The target is the pyridoxamine 5'-phosphate oxidase-like domain-containing protein from Periweissella cryptocerci.

Target sequence: MIMSEKFAEFVKNTNTVVVSSAVNNQPSSRIMRFATPVAGGNIWYVITAPTAPKATEFASNEKVAVITLPTESGAVISSNTTTIKLSDKSVADVKELFGEQIPGFLDMMPEAVLLAEVVYEITFKSAKLDTWTSHEIVEFD

Starting minibinder sequence: SFLDGKSDAEIEQYRQDLKAELDENEGGGSGLSRSYLEEAKSRLIEIIKHYHENMSDIDNPEDKMLNANKVLKQVEKFLAAL

In silico complex, binder last:
């Protein structure tokens, strides 16, 4: 199986990521839901309020670390080579992906809340794919 | 803002109290004013934003968002009936 197909297989089984940022050597982390336009691709979308503290941190330092919550089988995606940048996509452009990939997302997020938010893109250069018994690295450039 | 100084427990109590009041006034020629309902709508939107932005610090944040949005939909039904 080529690594892009294996990455896609892992991505299809998760939709929740811890995003860790740092400003002035002070790290912080938060849980975010993500959706992706192409499961084997290197871009994940996340949605947040533009005024949230995390949005200010992303604007000041685009370098982030990511790690997904483990699945029941122990599958985890992580990366230290990711960047996060404001997307040219609007929430309207991506909300259907979120609704399809995150059960109950649109029931939790009324349109008035969604319209006030912005989309960020997490871009991977590489990722680690881990299970209880395996460790693999995928490269995207 | 409405959330200033409130704990998550106090926010959940507000939601529960609001839901109880809406349930009591359902189908009975509501005594709830437009201004009351519009303020409730605004507060519920603020609550959902708060839970979404602070998920790492809140117990069962998505269940709380879901429950708040259910009450918001109920408020919106009352507003539509005015």
């Amino acid at each position: 199986m080529i690594m892009s197909e294996k990455f896609a297989e892992f991505v299809k089984n998760t939709n929740t990521v811890v995003v860790s940022s740092a400003v002035n050597n002070q790290p912080s982390s938060r849980i975010m839901r993500f959706a992706t336009p192409v499961a084997g691709g290197n871009i994940w979308y996340v949605i947040t309020a533009p005024t949230a503290p995390k949005a200010t941190e992303f604007a000041s330092n685009e370098k982030v670390a990511v790690i997904t919550l483990p699945t029941e089988s122990g599958a985890v995606i992580s990366s230290n080579t990711t960047t996060i940048k404001l997307s040219d996509k609007s929430v309207a452009d991506v909300k259907e992906l979120f609704g399809e990939q995150i059960p109950g997302f649109l029931d939790m997020m009324p349109e008035a809340v969604l319209l006030a938010e912005v989309v960020y893109e997490i871009t991977f250069k590489s990722a680690k794919l881990d299970t209880w018994t395996s460790h693999e690295i995928v490269e995207f450039d | 803002s409405f959330l200033d100084g409130k704990s998550d427990a106090e926010i959940e109590q507000y939601r529960q109290d609001l839901k109880a009041e809406l349930d009591e006034n359902e189908g009975g020629g509501s005594g709830l004013s437009r201004s009351y309902l519009e303020e409730a709508k605004s507060r519920l939107i603020e609550i959902i934003k708060h839970y979404h932005e602070n998920m790492s610090d809140i117990d069962n944040p998505e269940d709380k968002m879901l429950n708040a949005n259910k009450v918001l939909k109920q408020v919106e039904k009352f507003l539509a009936a005015l």

All the structures and binding outcomes here were predicted by a model, and none was measured.

The first candidate changed I to E at position 45, in the binder's second helix, where the isoleucine only grazed the target's A112 and V113. Predicted binding was weaker, so the starting design stayed. The glutamate found no steady partner, and contacts shifted elsewhere, with binder S56 losing its hydrogen bond to the backbone of target I31. A charge may be poorly suited to the edge of this nonpolar patch.

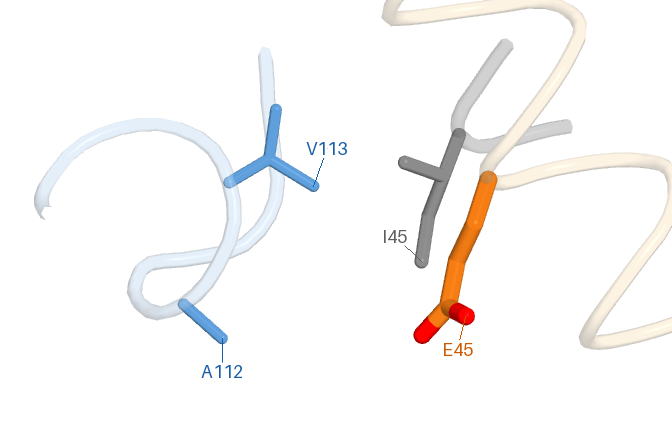
I to E at position 45 near target A112 and V113, with the old side chain in gray, the new one in orange and target residues in blue. Each close-up shows one of several predicted models, with close polar atoms joined by dashes; the text follows the consensus of the predictions, so the two can differ.

Next came L to R at position 66, in the third helix, where the leucine rested against target D107. Predicted affinity rose, and this became the best design so far. The arginine hydrogen-bonded to the backbone of target G104 and lay along G104, D107 and M108. Its long stem and polar tip probably gained enough there to outweigh the nearby positive charge of target R33.

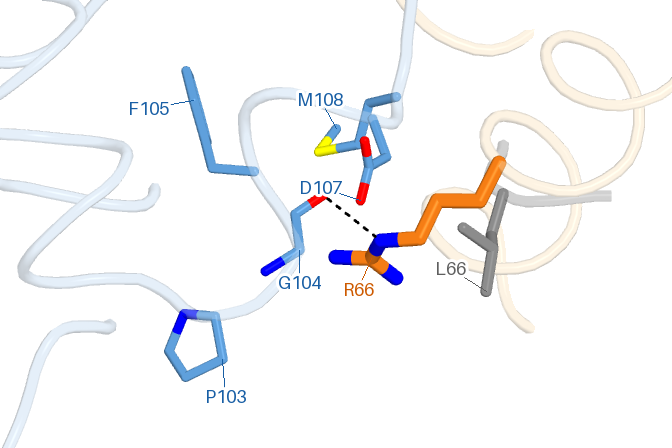
L to R at position 66, with target G104, D107 and M108.

In the same helix, binder E62 touched target R33 and M108 and formed a salt bridge with R33. With E to L at position 62, computed binding went down sharply, and the glutamate was kept. Leucine still touched both residues, but the salt bridge was gone, as was the hydrogen bond from binder R66 to target G104. Packing alone apparently could not replace the charge pairing.

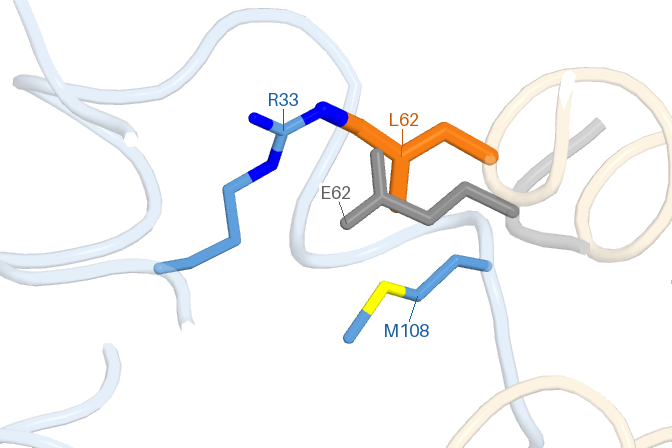
E to L at position 62, beside target R33 and M108.

L to A at position 72 shortened a third-helix side chain that sat against target P110. The model found this candidate far less likely to bind than the best design so far and could not place it reliably on the target. Alanine may be too short to cover the proline ring.

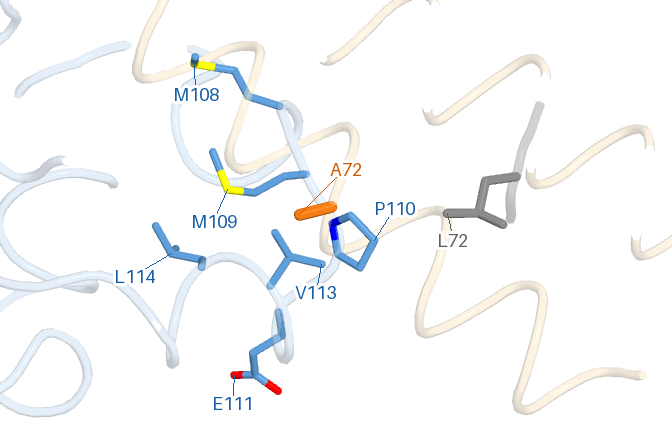
L to A at position 72, overlaid on the earlier design's pose near target M109, P110 and V113.

In the second helix, H to I at position 52 replaced a histidine that touched target M109 and hydrogen-bonded to target E117. Predicted affinity fell steeply, and no dependable bound arrangement emerged. Isoleucine cannot donate a hydrogen bond, so it probably left the target's glutamate without a partner.

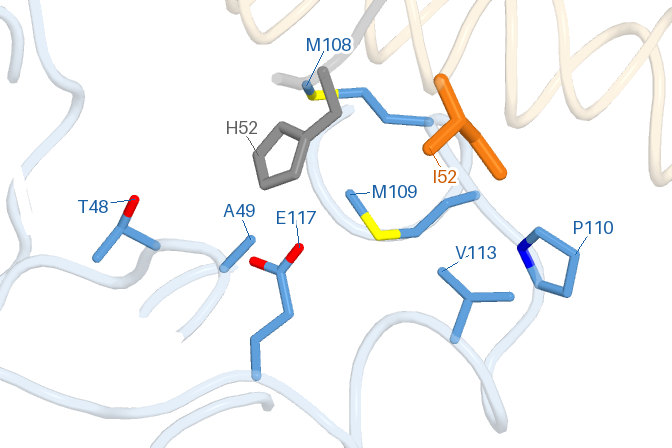
H to I at position 52, superimposed on the earlier design's pose beside target M109 and E117.

Binder K49, a turn away, leaned on target V113. Changing K to G at position 49 weakened predicted binding, and the lysine stayed. Glycine made no lasting contact with the target. The likely cost was the loss of lysine's hydrocarbon stem against the valine, although glycine may also have loosened the helix.

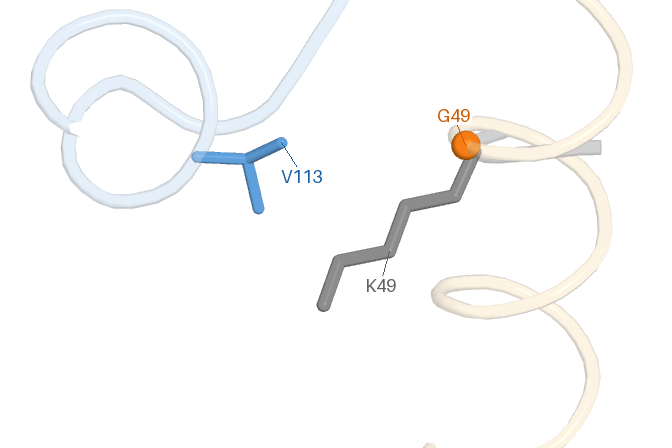
K to G at position 49, next to target V113.

Another candidate changed H to R at position 52, again replacing the histidine that met target M109 and E117. Computed binding went up, and the mutation joined R66 in the best design so far. The arginine lay against both target residues, formed a salt bridge with E117 and hydrogen-bonded to the backbone of target I47. Binder M65 also regained a contact with target M109. A longer reach, combined with a suitable partner for the glutamate, plausibly explains the gain.

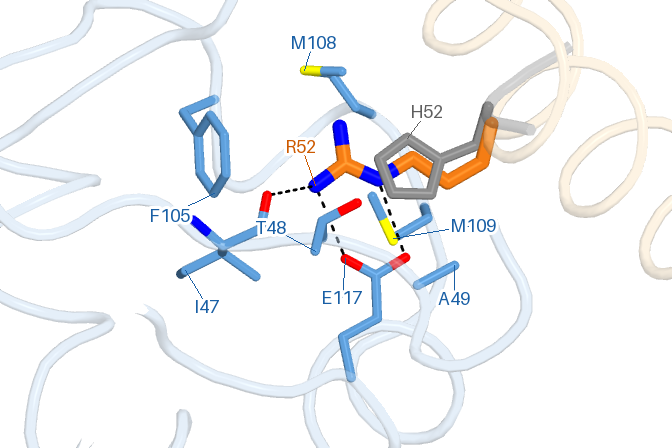
H to R at position 52, among target I47, M109 and E117.

N to G at position 69 removed a third-helix side chain that hydrogen-bonded to the backbone of target D107 and nestled against target M108 and M109. Predicted binding was much weaker. Glycine held none of these contacts, which suggests that the asparagine was an important link to this target loop.

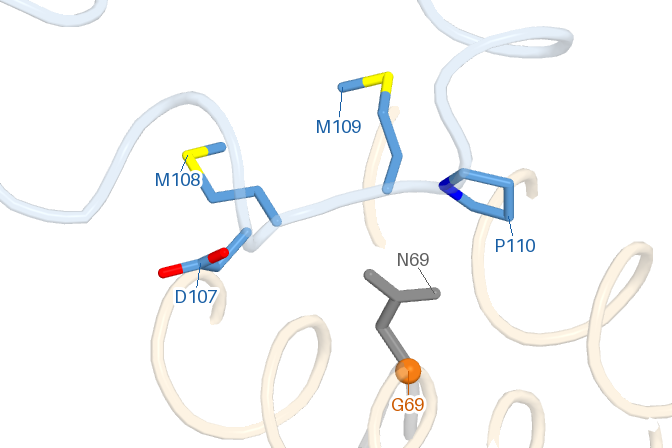
N to G at position 69, facing target D107, M108 and M109.

Then came L to G at position 72, at the leucine covering target P110. Predicted affinity dropped a long way, and the model was unsure where the binder belonged. As with alanine, the probable cause was lost nonpolar bulk against the proline.

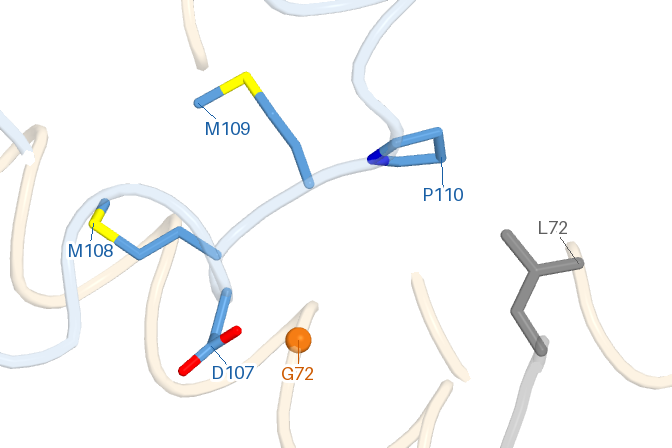
L to G at position 72, laid over the earlier design's pose near target M109 and P110.

N to S at position 69 put a smaller polar residue in place of the asparagine that engaged target D107, M108 and M109. By the model, this candidate was far less likely to bind. Serine only brushed the methionines and missed the backbone hydrogen bond, while binder R52 lost its bond to target I47. Polarity without asparagine's reach seemed to be insufficient.

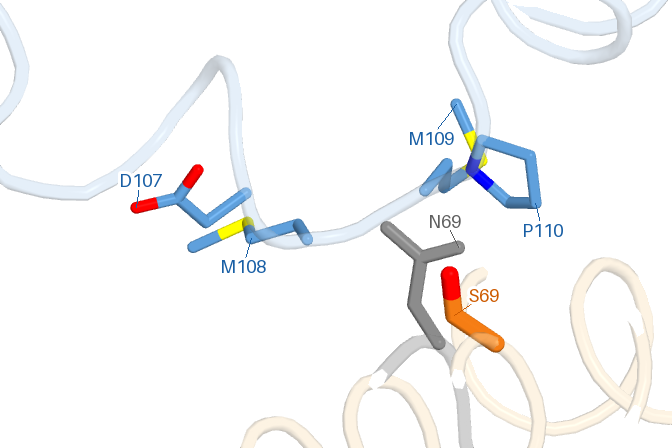
N to S at position 69, alongside target D107, M108 and M109.

In the best design so far, E53 of the second helix hydrogen-bonded to target T51. The mutation E to I at position 53 left computed binding about the same and was not carried forward. Isoleucine merely skimmed target A49, T51, A52 and P53, so the lost hydrogen bond had probably contributed little.

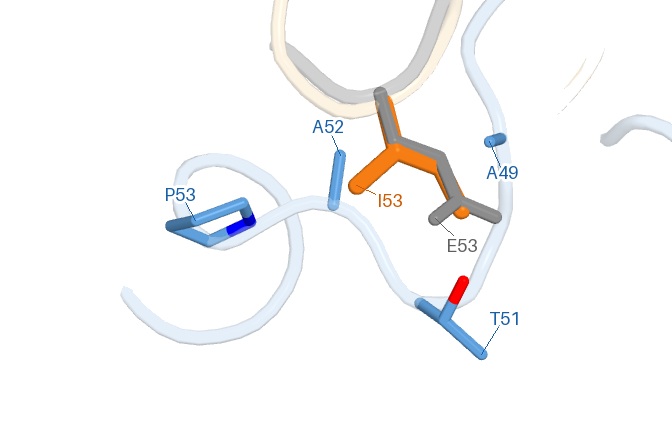
E to I at position 53, with target A49, T51, A52 and P53.

R to W at position 52 replaced the arginine that paired with target E117, touched M109 and bonded to the I47 backbone. Predicted affinity hardly moved, and arginine was retained. Tryptophan fitted against target I47, F105, M108, M109 and E117, and hydrogen-bonded to E117. Broader packing may have made up for the lost salt bridge and backbone bond. Like histidine and arginine, and unlike isoleucine, it offered the glutamate a hydrogen bond donor.

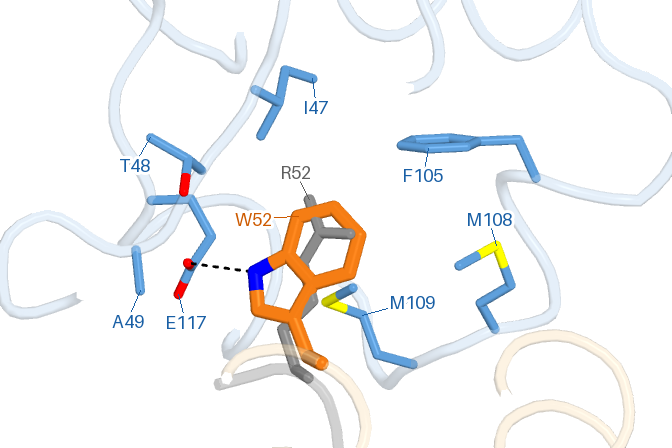
R to W at position 52, among target I47, F105, M108, M109 and E117.

With E to L at position 53, the glutamate bonded to target T51 was exchanged for another nonpolar residue. Predicted binding was essentially unchanged, so the glutamate stayed. Leucine settled against target A52 instead, another sign that this position was tolerant.

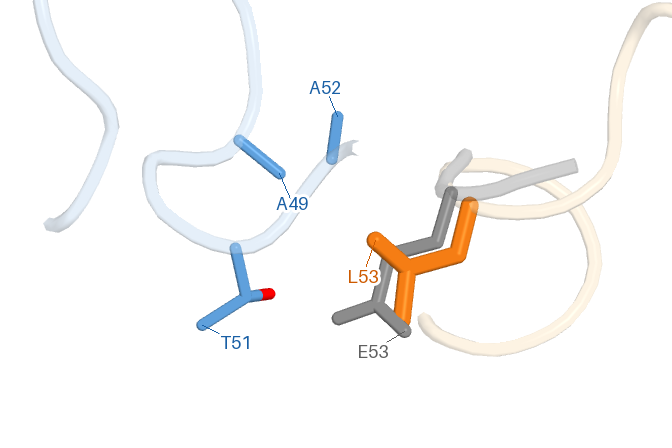
E to L at position 53, near target A49, T51 and A52.

Binder M65, in the third helix, lay against target M108 and M109. Changing M to Y at position 65 sent computed binding far down, with no convincing placement of the binder. A bulky, rigid ring may not fit where flexible methionine did.

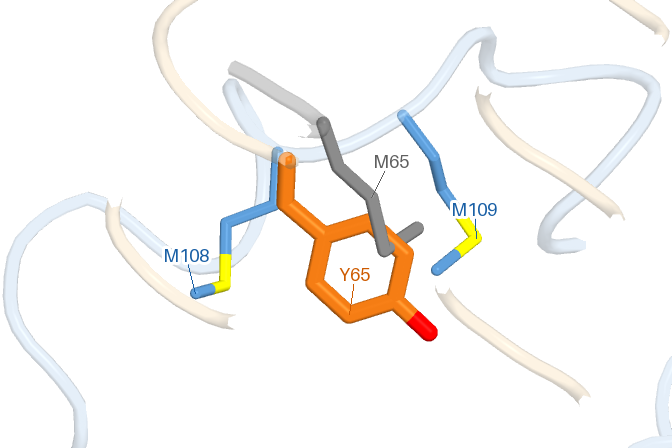
M to Y at position 65, opposite target M108 and M109.

M to D at position 65 presented a short, acidic side chain to the same target methionines. This candidate was much less likely to bind, by the model, and its position on the target was uncertain. Burying a negative charge against nonpolar side chains was probably costly.

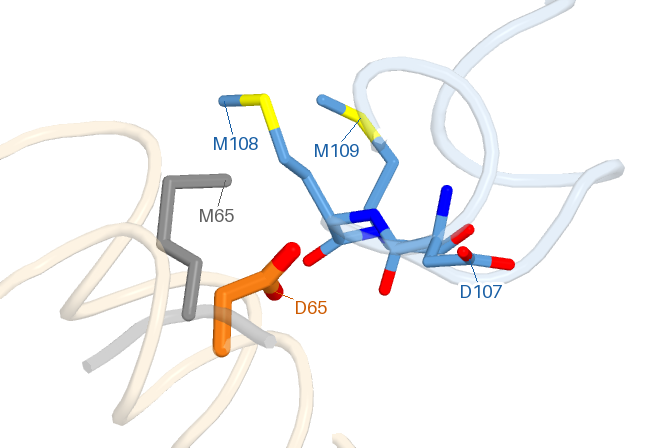
M to D at position 65, overlaid on the earlier design's pose by target D107, M108 and M109.

M to K at position 65 swapped the methionine touching target M108 and M109 for a similarly long, flexible residue with a positive charge. Predicted affinity fell heavily, again without a trustworthy complex, and methionine stayed. Together, these substitutions suggest that the site needs a side chain that is both nonpolar and adaptable in shape.

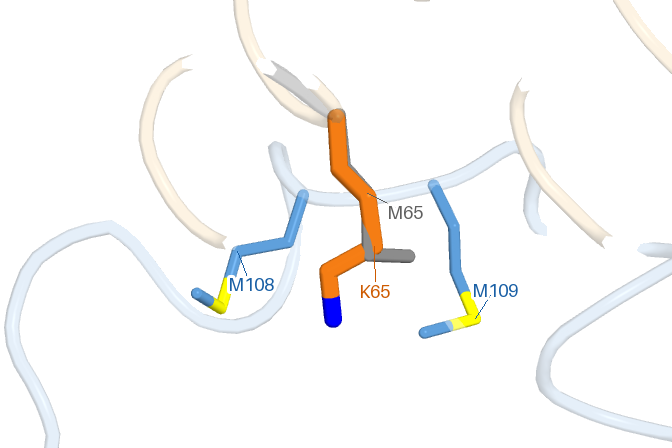
M to K at position 65, beside target M108 and M109.

K to L at position 64 altered the neighboring third-helix residue, which had no steady contact with the target. Predicted binding was stronger, and the mutation was kept. Leucine made no steady contact either, so the contacts do not explain the gain. It may have stabilized the binder's own fold.

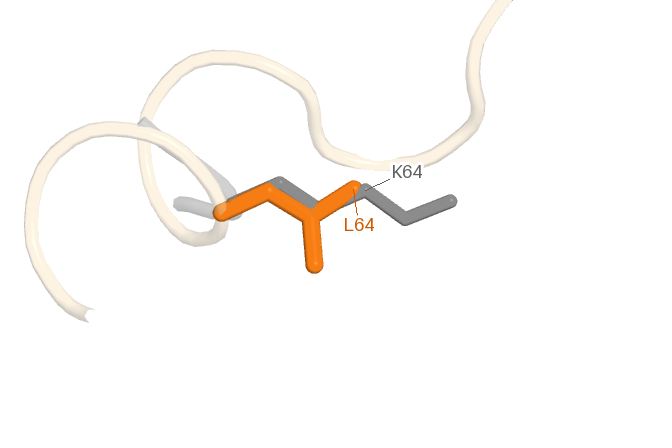
K to L at position 64, with no target residue close enough to be drawn.

The best design overall combined L to R at position 66, H to R at position 52 and K to L at position 64. Its predicted binding was far stronger than that of the starting design, and the model was confident in its interface.

Final sequence: SFLDGKSDAEIEQYRQDLKAELDENEGGGSGLSRSYLEEAKSRLIEIIKHYRENMSDIDNPEDLMRNANKVLKQVEKFLAAL

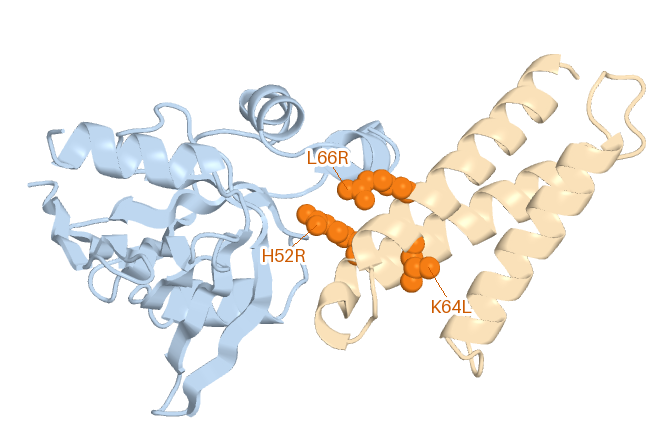
The whole final complex, with the target in pale blue, the binder in pale orange and the side chains that differ from the start as orange spheres.

The predictions favor a binder that covers the target's nonpolar M108, M109, P110 and V113 and makes polar contacts around them. On the binder, that cover came from I48, the stem of K49, a flexible, uncharged methionine at position 65 and a leucine-sized side chain at position 72. Position 52 did best with a large hydrogen bond donor for target E117, either arginine or tryptophan. The model also favors glutamate at position 62 to pair with target R33, arginine at 66 to reach the backbone of target G104, and asparagine at 69 to reach that of target D107.

The changes to avoid, by these predictions, are shrinking binder positions 49, 69 or 72, putting a purely nonpolar residue at 52 or 62, placing a charge or tyrosine at 65, and introducing glutamate at 45. Position 53 appears to leave room for choice, and leucine is favored over lysine at position 64 even though it lies outside the interface.